# Mutating a minibinder against ribosomal protein bS6

The target is small ribosomal subunit protein bS6 from Chloroflexota.

Target sequence: MRDYELTFIVRILPSDEEVNQAIDQVISFIELGENGVVKSVDRKIFGRRRLAYQIEGQREGHYVFIRAAINPEHIDELETELKLFDSVLRYLLVHDEGPVKASERNR

Starting binder: NKIIEKLLEELIKLGKKYGEDSEEVKNIIEAGKKAENTVDFFMIFGAYLKNKSPKGREEFEKLFREFLKEVRKQQ

In silico complex, binder last:
Amino acid sequence: MRDYELTFIVRILPSDEEVNQAIDQVISFIELGENGVVKSVDRKIFGRRRLAYQIEGQREGHYVFIRAAINPEHIDELETELKLFDSVLRYLLVHDEGPVKASERNR
Amino acid sequence: NKIIEKLLEELIKLGKKYGEDSEEVKNIIEAGKKAENTVDFFMIFGAYLKNKSPKGREEFEKLFREFLKEVRKQQ
């Protein structure tokens, strides 16, 4: 497994509980099949913010940061799930630290 | 924060270096100057750069990691 940082934006939902459920779903995508281990979740450092661009009619969103160890072979499936999840407006996945092997660079 | 301002300047330079369609890059930069939210500015450029060049993607990821470290120090 390799260390990653996932930053994503959850759309405005009717309740904070629904936002938390969306975050739990993202955690489930990460951990599916024991392919990932979430180390930390932060939704408070930025919180709810105005977007630079309106996305899907949304002018604001909830910013969430997750640090996780993820199997590099799982990354393509994870990104596919994130792209399809209606509650996630935008995401960005980056390597968290350390040297990158050439075989892992594209993941 | 002077470190964050430097990182934003480096990000803009990176976008210009790898974004040869200057109109798209210009629109992204203009939106970023108006954004109260520097994380969204980084995310927009990151999404753009990931599809343009493996080297540009690698350089962006380095800047974003440095940015997130600085943001976390402010808690």

All structures and binding outcomes here are predictions from modeled complexes, not measurements.

## 1. Asp40Asn and Leu68Phe

In the model, Asp40Asn with Leu68Phe renders the binder far less sticky than the starting design, our first baseline. There, binder Asp40 forms a salt bridge with target Arg90 and a hydrogen bond to the backbone of target Ala52, while binder Leu68 rests against target Glu5 and Phe65. The mutant cannot be placed reliably, so lost charge and added bulk are only possible causes. The baseline stays.

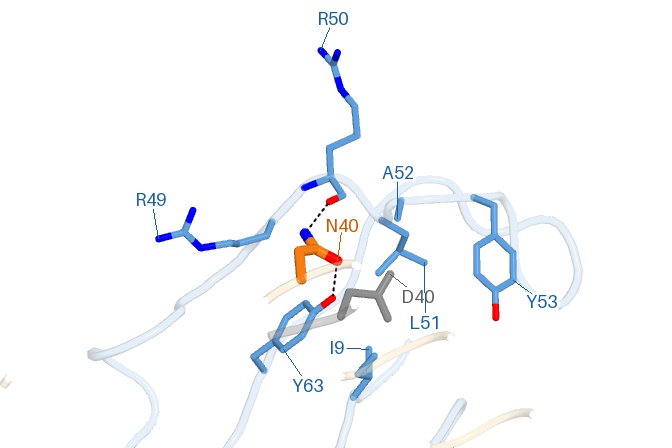
Asp40Asn near target Ala52, Tyr53 and Tyr63, with the old side chain gray, the new one orange and target residues blue. Each close-up shows one of several predicted models, with close polar atoms joined by dashes; a bond that most other predictions lack is treated as absent in the text.

## 2. Asn37Thr and Phe64Ser

Placed in the baseline, Asn37Thr and Phe64Ser seem highly unfavorable to predicted binding. Asn37, in a binder loop, touches target Phe46 and Arg49 and hydrogen-bonds to target Tyr63. Phe64, on binder helix 4, covers target Leu92 and Val94. A small, polar serine would plausibly leave those hydrophobic strand residues exposed, but no dependable complex emerges to show it. Neither mutation is kept.

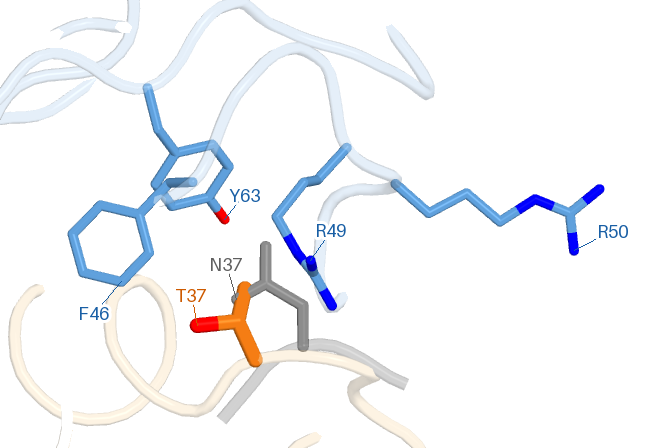
Asn37Thr beside target Phe46, Arg49 and Tyr63.

## 3. Phe64Asn and Phe67Leu

What Phe64Asn with Phe67Leu does to predicted binding is reduce it sharply. Binder Phe67 only grazes target Phe46 in the baseline, whereas position 64 again loses the ring lying over target Leu92 and Val94. The repeat suggests that this site needs a large hydrophobic group, although the mutant's placement is uncertain and neither mutation is tested alone. The baseline stands.

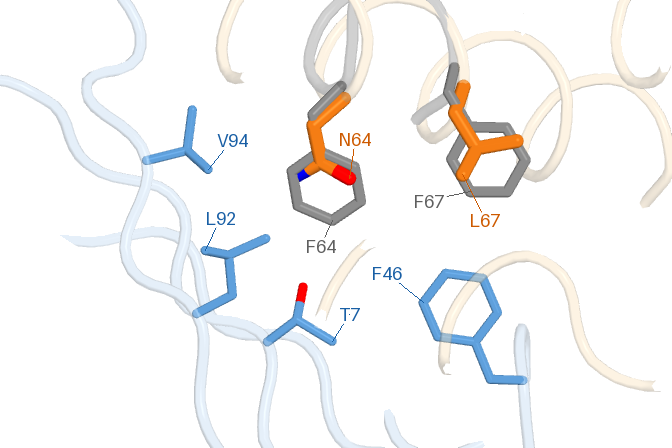
Phe64Asn and Phe67Leu with target Phe46, Leu92 and Val94.

## 4. Asn37Arg and Arg57Leu

The Asn37Arg, Arg57Leu mutant is predicted to bind worse, and is dropped. Binder Arg37 lies against target Ala52, giving up asparagine's contacts with target Phe46, Arg49 and Tyr63. Nearby, binder Val39 loses target Phe65, and binder Asp40 loses target Tyr63. Binder position 57 has no lasting contact before or after, so a plausible reading is that the long arginine unsettles the loop and its neighbors.

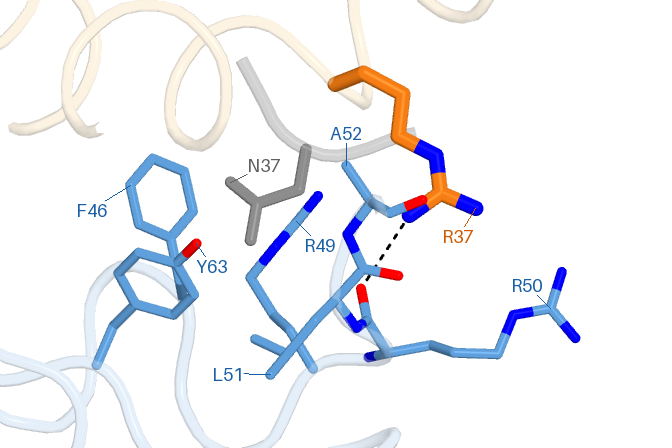
Asn37Arg among target Phe46, Arg49, Ala52 and Tyr63.

## 5. Phe64Tyr and Leu68Gln

Phe64Tyr with Leu68Gln seems to hurt modeled binding. Binder Tyr64 still covers target Leu92 and Val94 and adds a hydrogen bond to target Thr7. Binder Gln68 keeps target Glu5 but loses target Phe65, and binder Asn37 parts from target Phe46. Burying polar groups costs them their contact with water, which the new hydrogen bond may not repay. The baseline is unchanged.

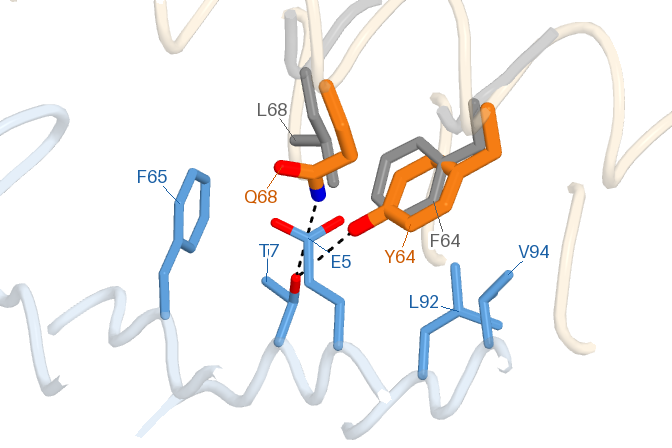
Phe64Tyr and Leu68Gln facing target Glu5, Thr7, Phe65, Leu92 and Val94.

## 6. Asp40Tyr and Glu61Tyr

As computed, Asp40Tyr with Glu61Tyr leaves the binder less sticky toward the target. Binder Asp40 normally pairs with target Arg90, and binder Glu61 touches target Val94 while hydrogen-bonding to target His95. Bulky, neutral rings may be poor substitutes for these carboxylates, but the mutant's position is too uncertain to tell. Both mutations are discarded.

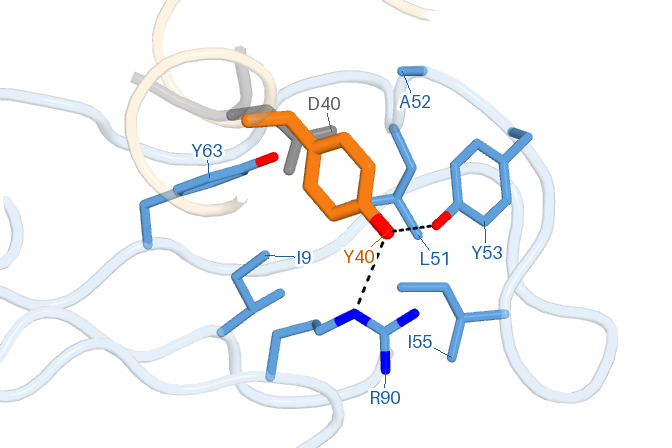
Asp40Tyr near target Ala52, Tyr63 and Arg90.

## 7. Leu68Asn and Gln75Tyr

Leu68Asn and Gln75Tyr together appear unfavorable to predicted binding. In the baseline, the binder's terminal Gln75 leans on target Ile45, and its Leu68 meets target Glu5 and Phe65. No trustworthy arrangement is found for the mutant. As in mutant 5, a polar amide at 68 may be a poor partner for the target's aromatic ring. We keep the baseline.

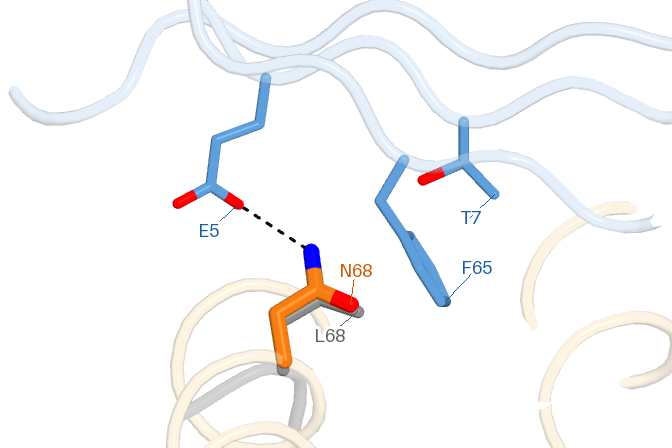
Leu68Asn with target Glu5, Thr7 and Phe65.

## 8. Ile44Lys and Phe67Arg

The effect of Ile44Lys with Phe67Arg is a large drop in predicted binding. Ile44, on binder helix 3, sits against target Tyr53, and binder Phe67 lies at the edge of target Phe46. Both hydrophobic groups become positive charges, and lysine might be repelled by nearby target Arg90. Without a credible mutant structure, this remains conjecture. Neither is carried forward.

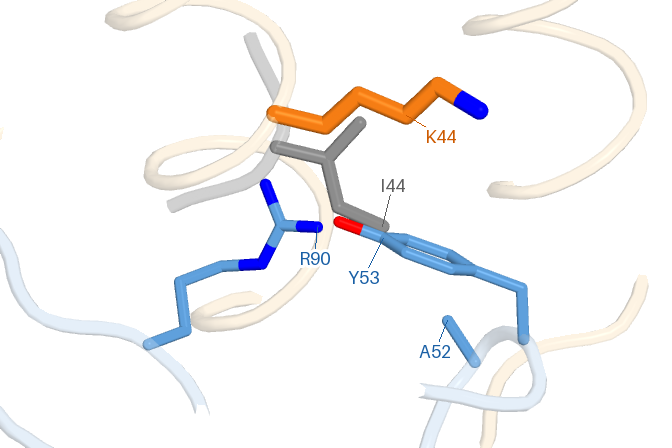
Ile44Lys beside target Ala52, Tyr53 and Arg90.

## 9. Met43Phe and Lys50Tyr

The Met43Phe, Lys50Tyr mutant is expected to bind about as well as the baseline, which stays. Binder Phe43 retains methionine's contacts with target Thr7, Ile9, Tyr63 and Leu92 but not Arg90 and Tyr91. Binder Tyr50 trades lysine's salt bridge to target Glu79 for contact with target Leu92 and a hydrogen bond to the target's Leu93 backbone.

Elsewhere, binder Ile28 and Phe41 reach target Tyr53, and binder Asp40 pairs with target Arg49. However, binder Asn37 loses target Phe46 and its hydrogen bond to target Tyr63, and binder Val39 also leaves that tyrosine. The gains and losses apparently cancel.

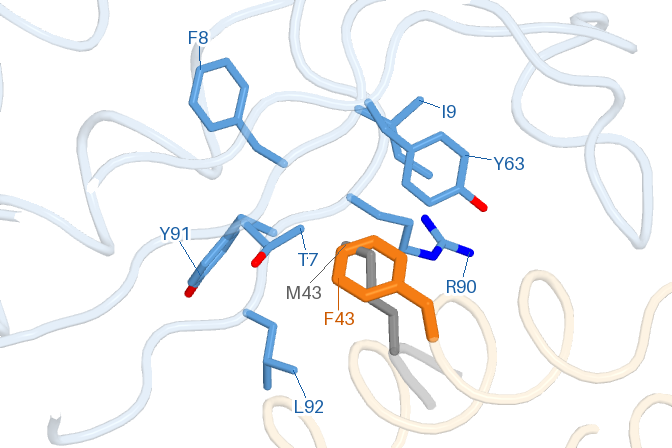
Met43Phe among target Thr7, Ile9, Tyr63, Arg90 and Leu92.

## 10. Ala31Trp and Ile44Leu

Ala31Trp with Ile44Leu makes the modeled binder far less sticky, and is set aside. Ala31, on binder helix 2, has no regular target partner, while binder Ile44 contacts target Tyr53. Tryptophan could crowd the binder's own fold, or leucine could fit less well. The mutant has no well-defined placement, so contacts cannot settle the question.

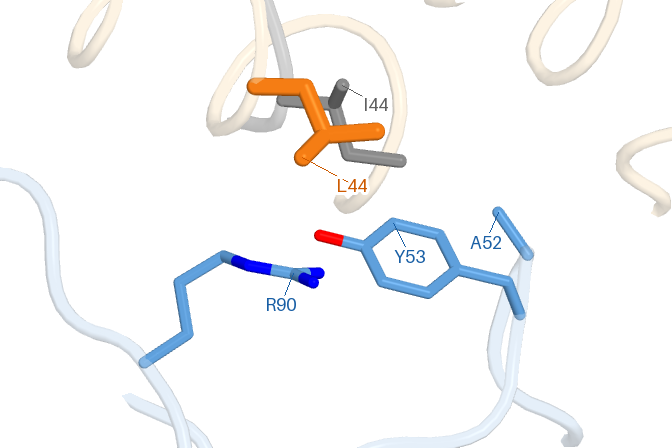
Ile44Leu near target Ala52, Tyr53 and Arg90.

## 11. Phe42Trp and Glu61Gln

Introducing Phe42Trp and Glu61Gln seems unfavorable to computed binding. Binder position 42 loses its faint contact with target Leu92. Binder Gln61 merely brushes target Leu93, Val94 and His95, where glutamate sat against the valine and hydrogen-bonded to the histidine. The neutral amide may hold this strand less well, and a new salt bridge from binder Arg65 to target Asp96 does not appear to compensate. The baseline remains.

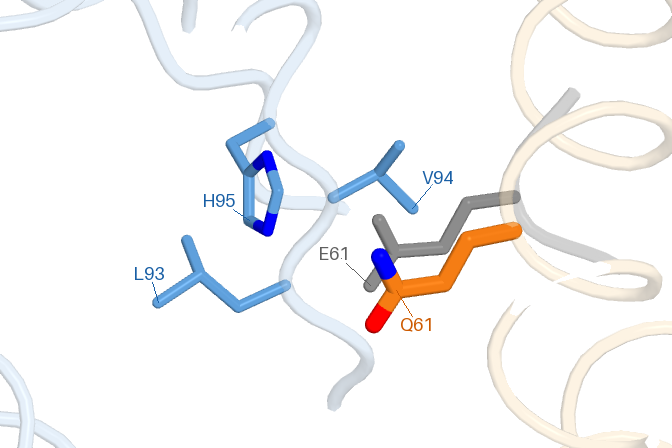
Glu61Gln alongside target Leu93, Val94 and His95.

## 12. Val39Met and Ala47Asn

What Val39Met with Ala47Asn does to predicted binding is improve it. Binder Met39 meets the same target rings as valine: Phe46, Tyr63 and Phe65. Binder Ala47 scarcely reaches target Leu92, whereas Asn47 hydrogen-bonds to the backbone of target Tyr91. A short amide suits such a role, since it can both donate and accept hydrogen bonds.

Binder Arg57 also bonds to the backbone of target Asn106, and binder Glu58 pairs with target Arg105, though binder Asp40 loses target Tyr63. Either mutation could contribute, and both enter the new baseline.

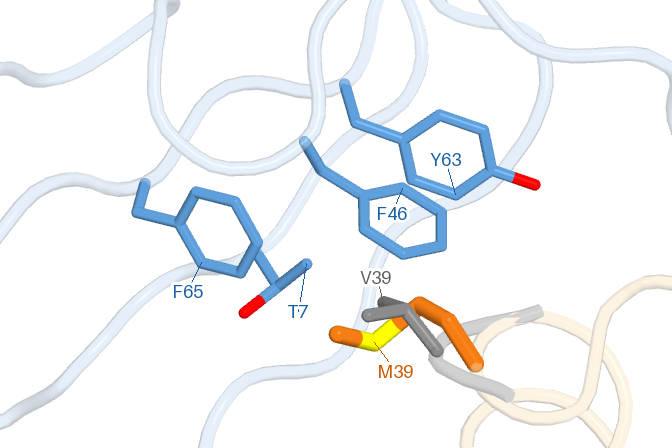
Val39Met against target Phe46, Tyr63 and Phe65.

## 13. Met39Val and Ile44Leu

With Met39Val and Ile44Leu, the binder is predicted to bind about the same as the new baseline, which is retained. Binder Val39 keeps methionine's aromatic partners, and binder Leu44, like isoleucine in this baseline, touches target Tyr53 and Arg90. Binder Ala35 gains target Ala52, but the links to target Arg105 and Asn106 vanish, and binder Lys50 approaches the like-charged target Lys83. Neither Met39 nor those links appear essential.

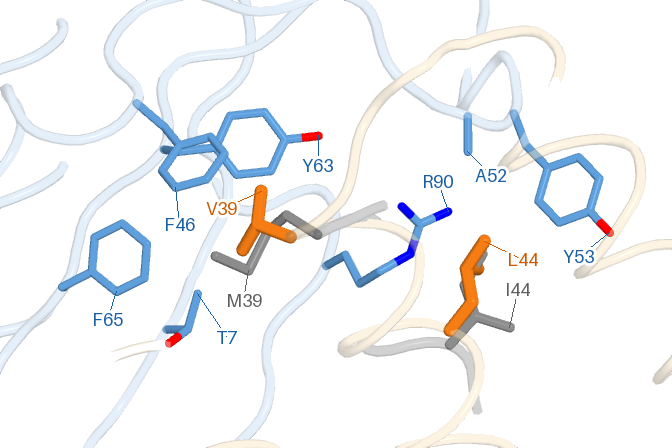
Met39Val and Ile44Leu with target Phe46, Tyr53, Tyr63 and Arg90.

## 14. Met39Val and Leu68Val

Met39Val with Leu68Val seems to help modeled binding, and this mutant becomes the baseline. Binder Val39 touches target Phe46 and Tyr63 but no longer Phe65, which binder Val68 contacts just as leucine did. Binder Asp40 regains target Tyr63, binder Phe67 settles onto target Phe46, and binder Arg72 forms a salt bridge with target Asp42. The links to target Arg105 and Asn106 again disappear.

Unlike the phenylalanine, glutamine and asparagine tried at 68, valine is both small and hydrophobic, which may let helix 4 sit closer.

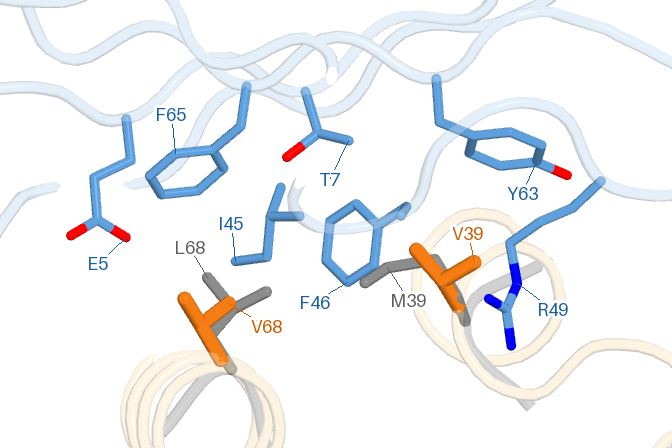
Met39Val and Leu68Val near target Phe46, Tyr63 and Phe65.

## 15. Ile44Leu and Arg57Phe

In the prediction, Ile44Leu with Arg57Phe renders the binder less sticky, so neither is kept. Binder Leu44 preserves the contacts with target Tyr53 and Arg90. Binder Arg57 only skims target His95, Asn106 and Arg107, while Phe57 lies on target Leu92. Binder Gln75 loses its hydrogen bond to the backbone of target Lys44, but the local contacts do not explain the decline. Since mutant 13 tolerates leucine, we cannot simply blame it.

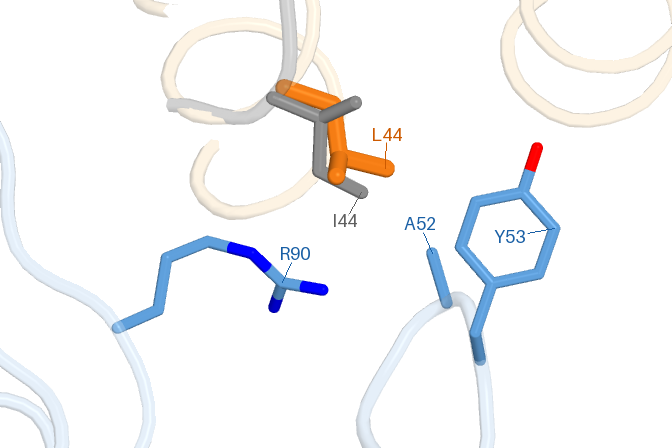
Ile44Leu facing target Ala52, Tyr53 and Arg90.

## 16. Arg65His and Phe67Val

Arg65His and Phe67Val, placed in the baseline, appear unfavorable to predicted binding. Binder His65 keeps arginine's hold on the target's His95 backbone and Glu97, loses target Asp96, and adds a hydrogen bond to target Glu5. Binder Val67 no longer reaches target Phe46. Although binder Asp40 presses onto target Arg90, binder Glu61 and Gln75 lose hydrogen bonds to the target backbone, suggesting a looser helix 4. The baseline stays.

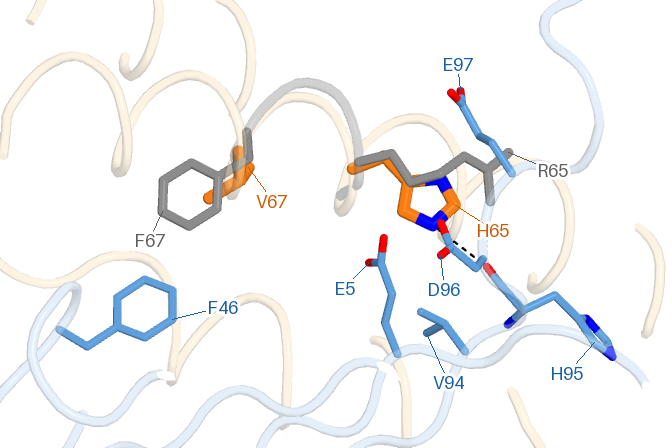
Arg65His and Phe67Val with target Glu5, Phe46, His95 and Glu97.

## What the target wants

The best design is mutant 14, which differs from the start by Ala47Asn and Leu68Val. Its interface is modeled with confidence, and it is predicted to bind far better than the start.

Final binder: NKIIEKLLEELIKLGKKYGEDSEEVKNIIEAGKKAENTVDFFMIFGNYLKNKSPKGREEFEKLFREFVKEVRKQQ

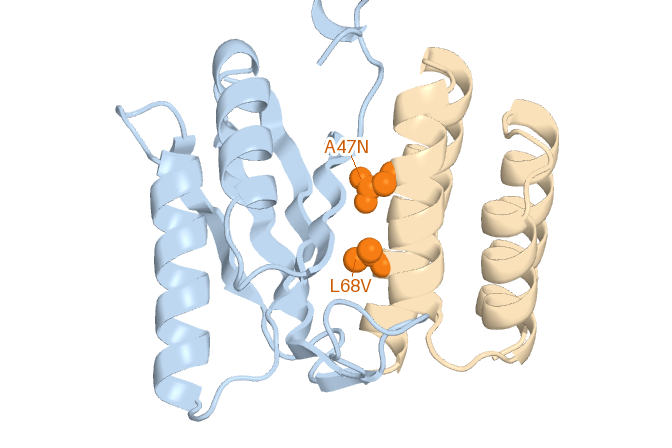
The final complex, with the target pale blue, the binder pale orange and the Ala47Asn and Leu68Val side chains as orange spheres.

Because mutations come in pairs, preferences at single positions are inferences. The predictions favor hydrophobic cover from binder helices 3 and 4: Val39 on target Phe46 and Tyr63, Met43 across the target's strands, Ile44 on target Tyr53, Phe60 and Phe64 on target Leu92, Phe67 and Val71 on target Phe46, and a compact Val68 on target Phe65.

Around that core, they favor polar side chains with definite partners. Binder Asn37 bonds to target Tyr63, binder Asn47 to the target's Tyr91 backbone, and binder Glu61 and Arg65 to target His95. Binder Asp40 and Arg72 complement the charges of target Arg90 and Asp42, respectively.

The predictions disfavor binders with polar replacements at 64 or 68, positive charges at 44 and 67, or loss of Asn37, the ring at 67 or the carboxylates at 40 and 61. They also caution against tryptophan at 31 or 42, where the binder has little or no target contact to build on.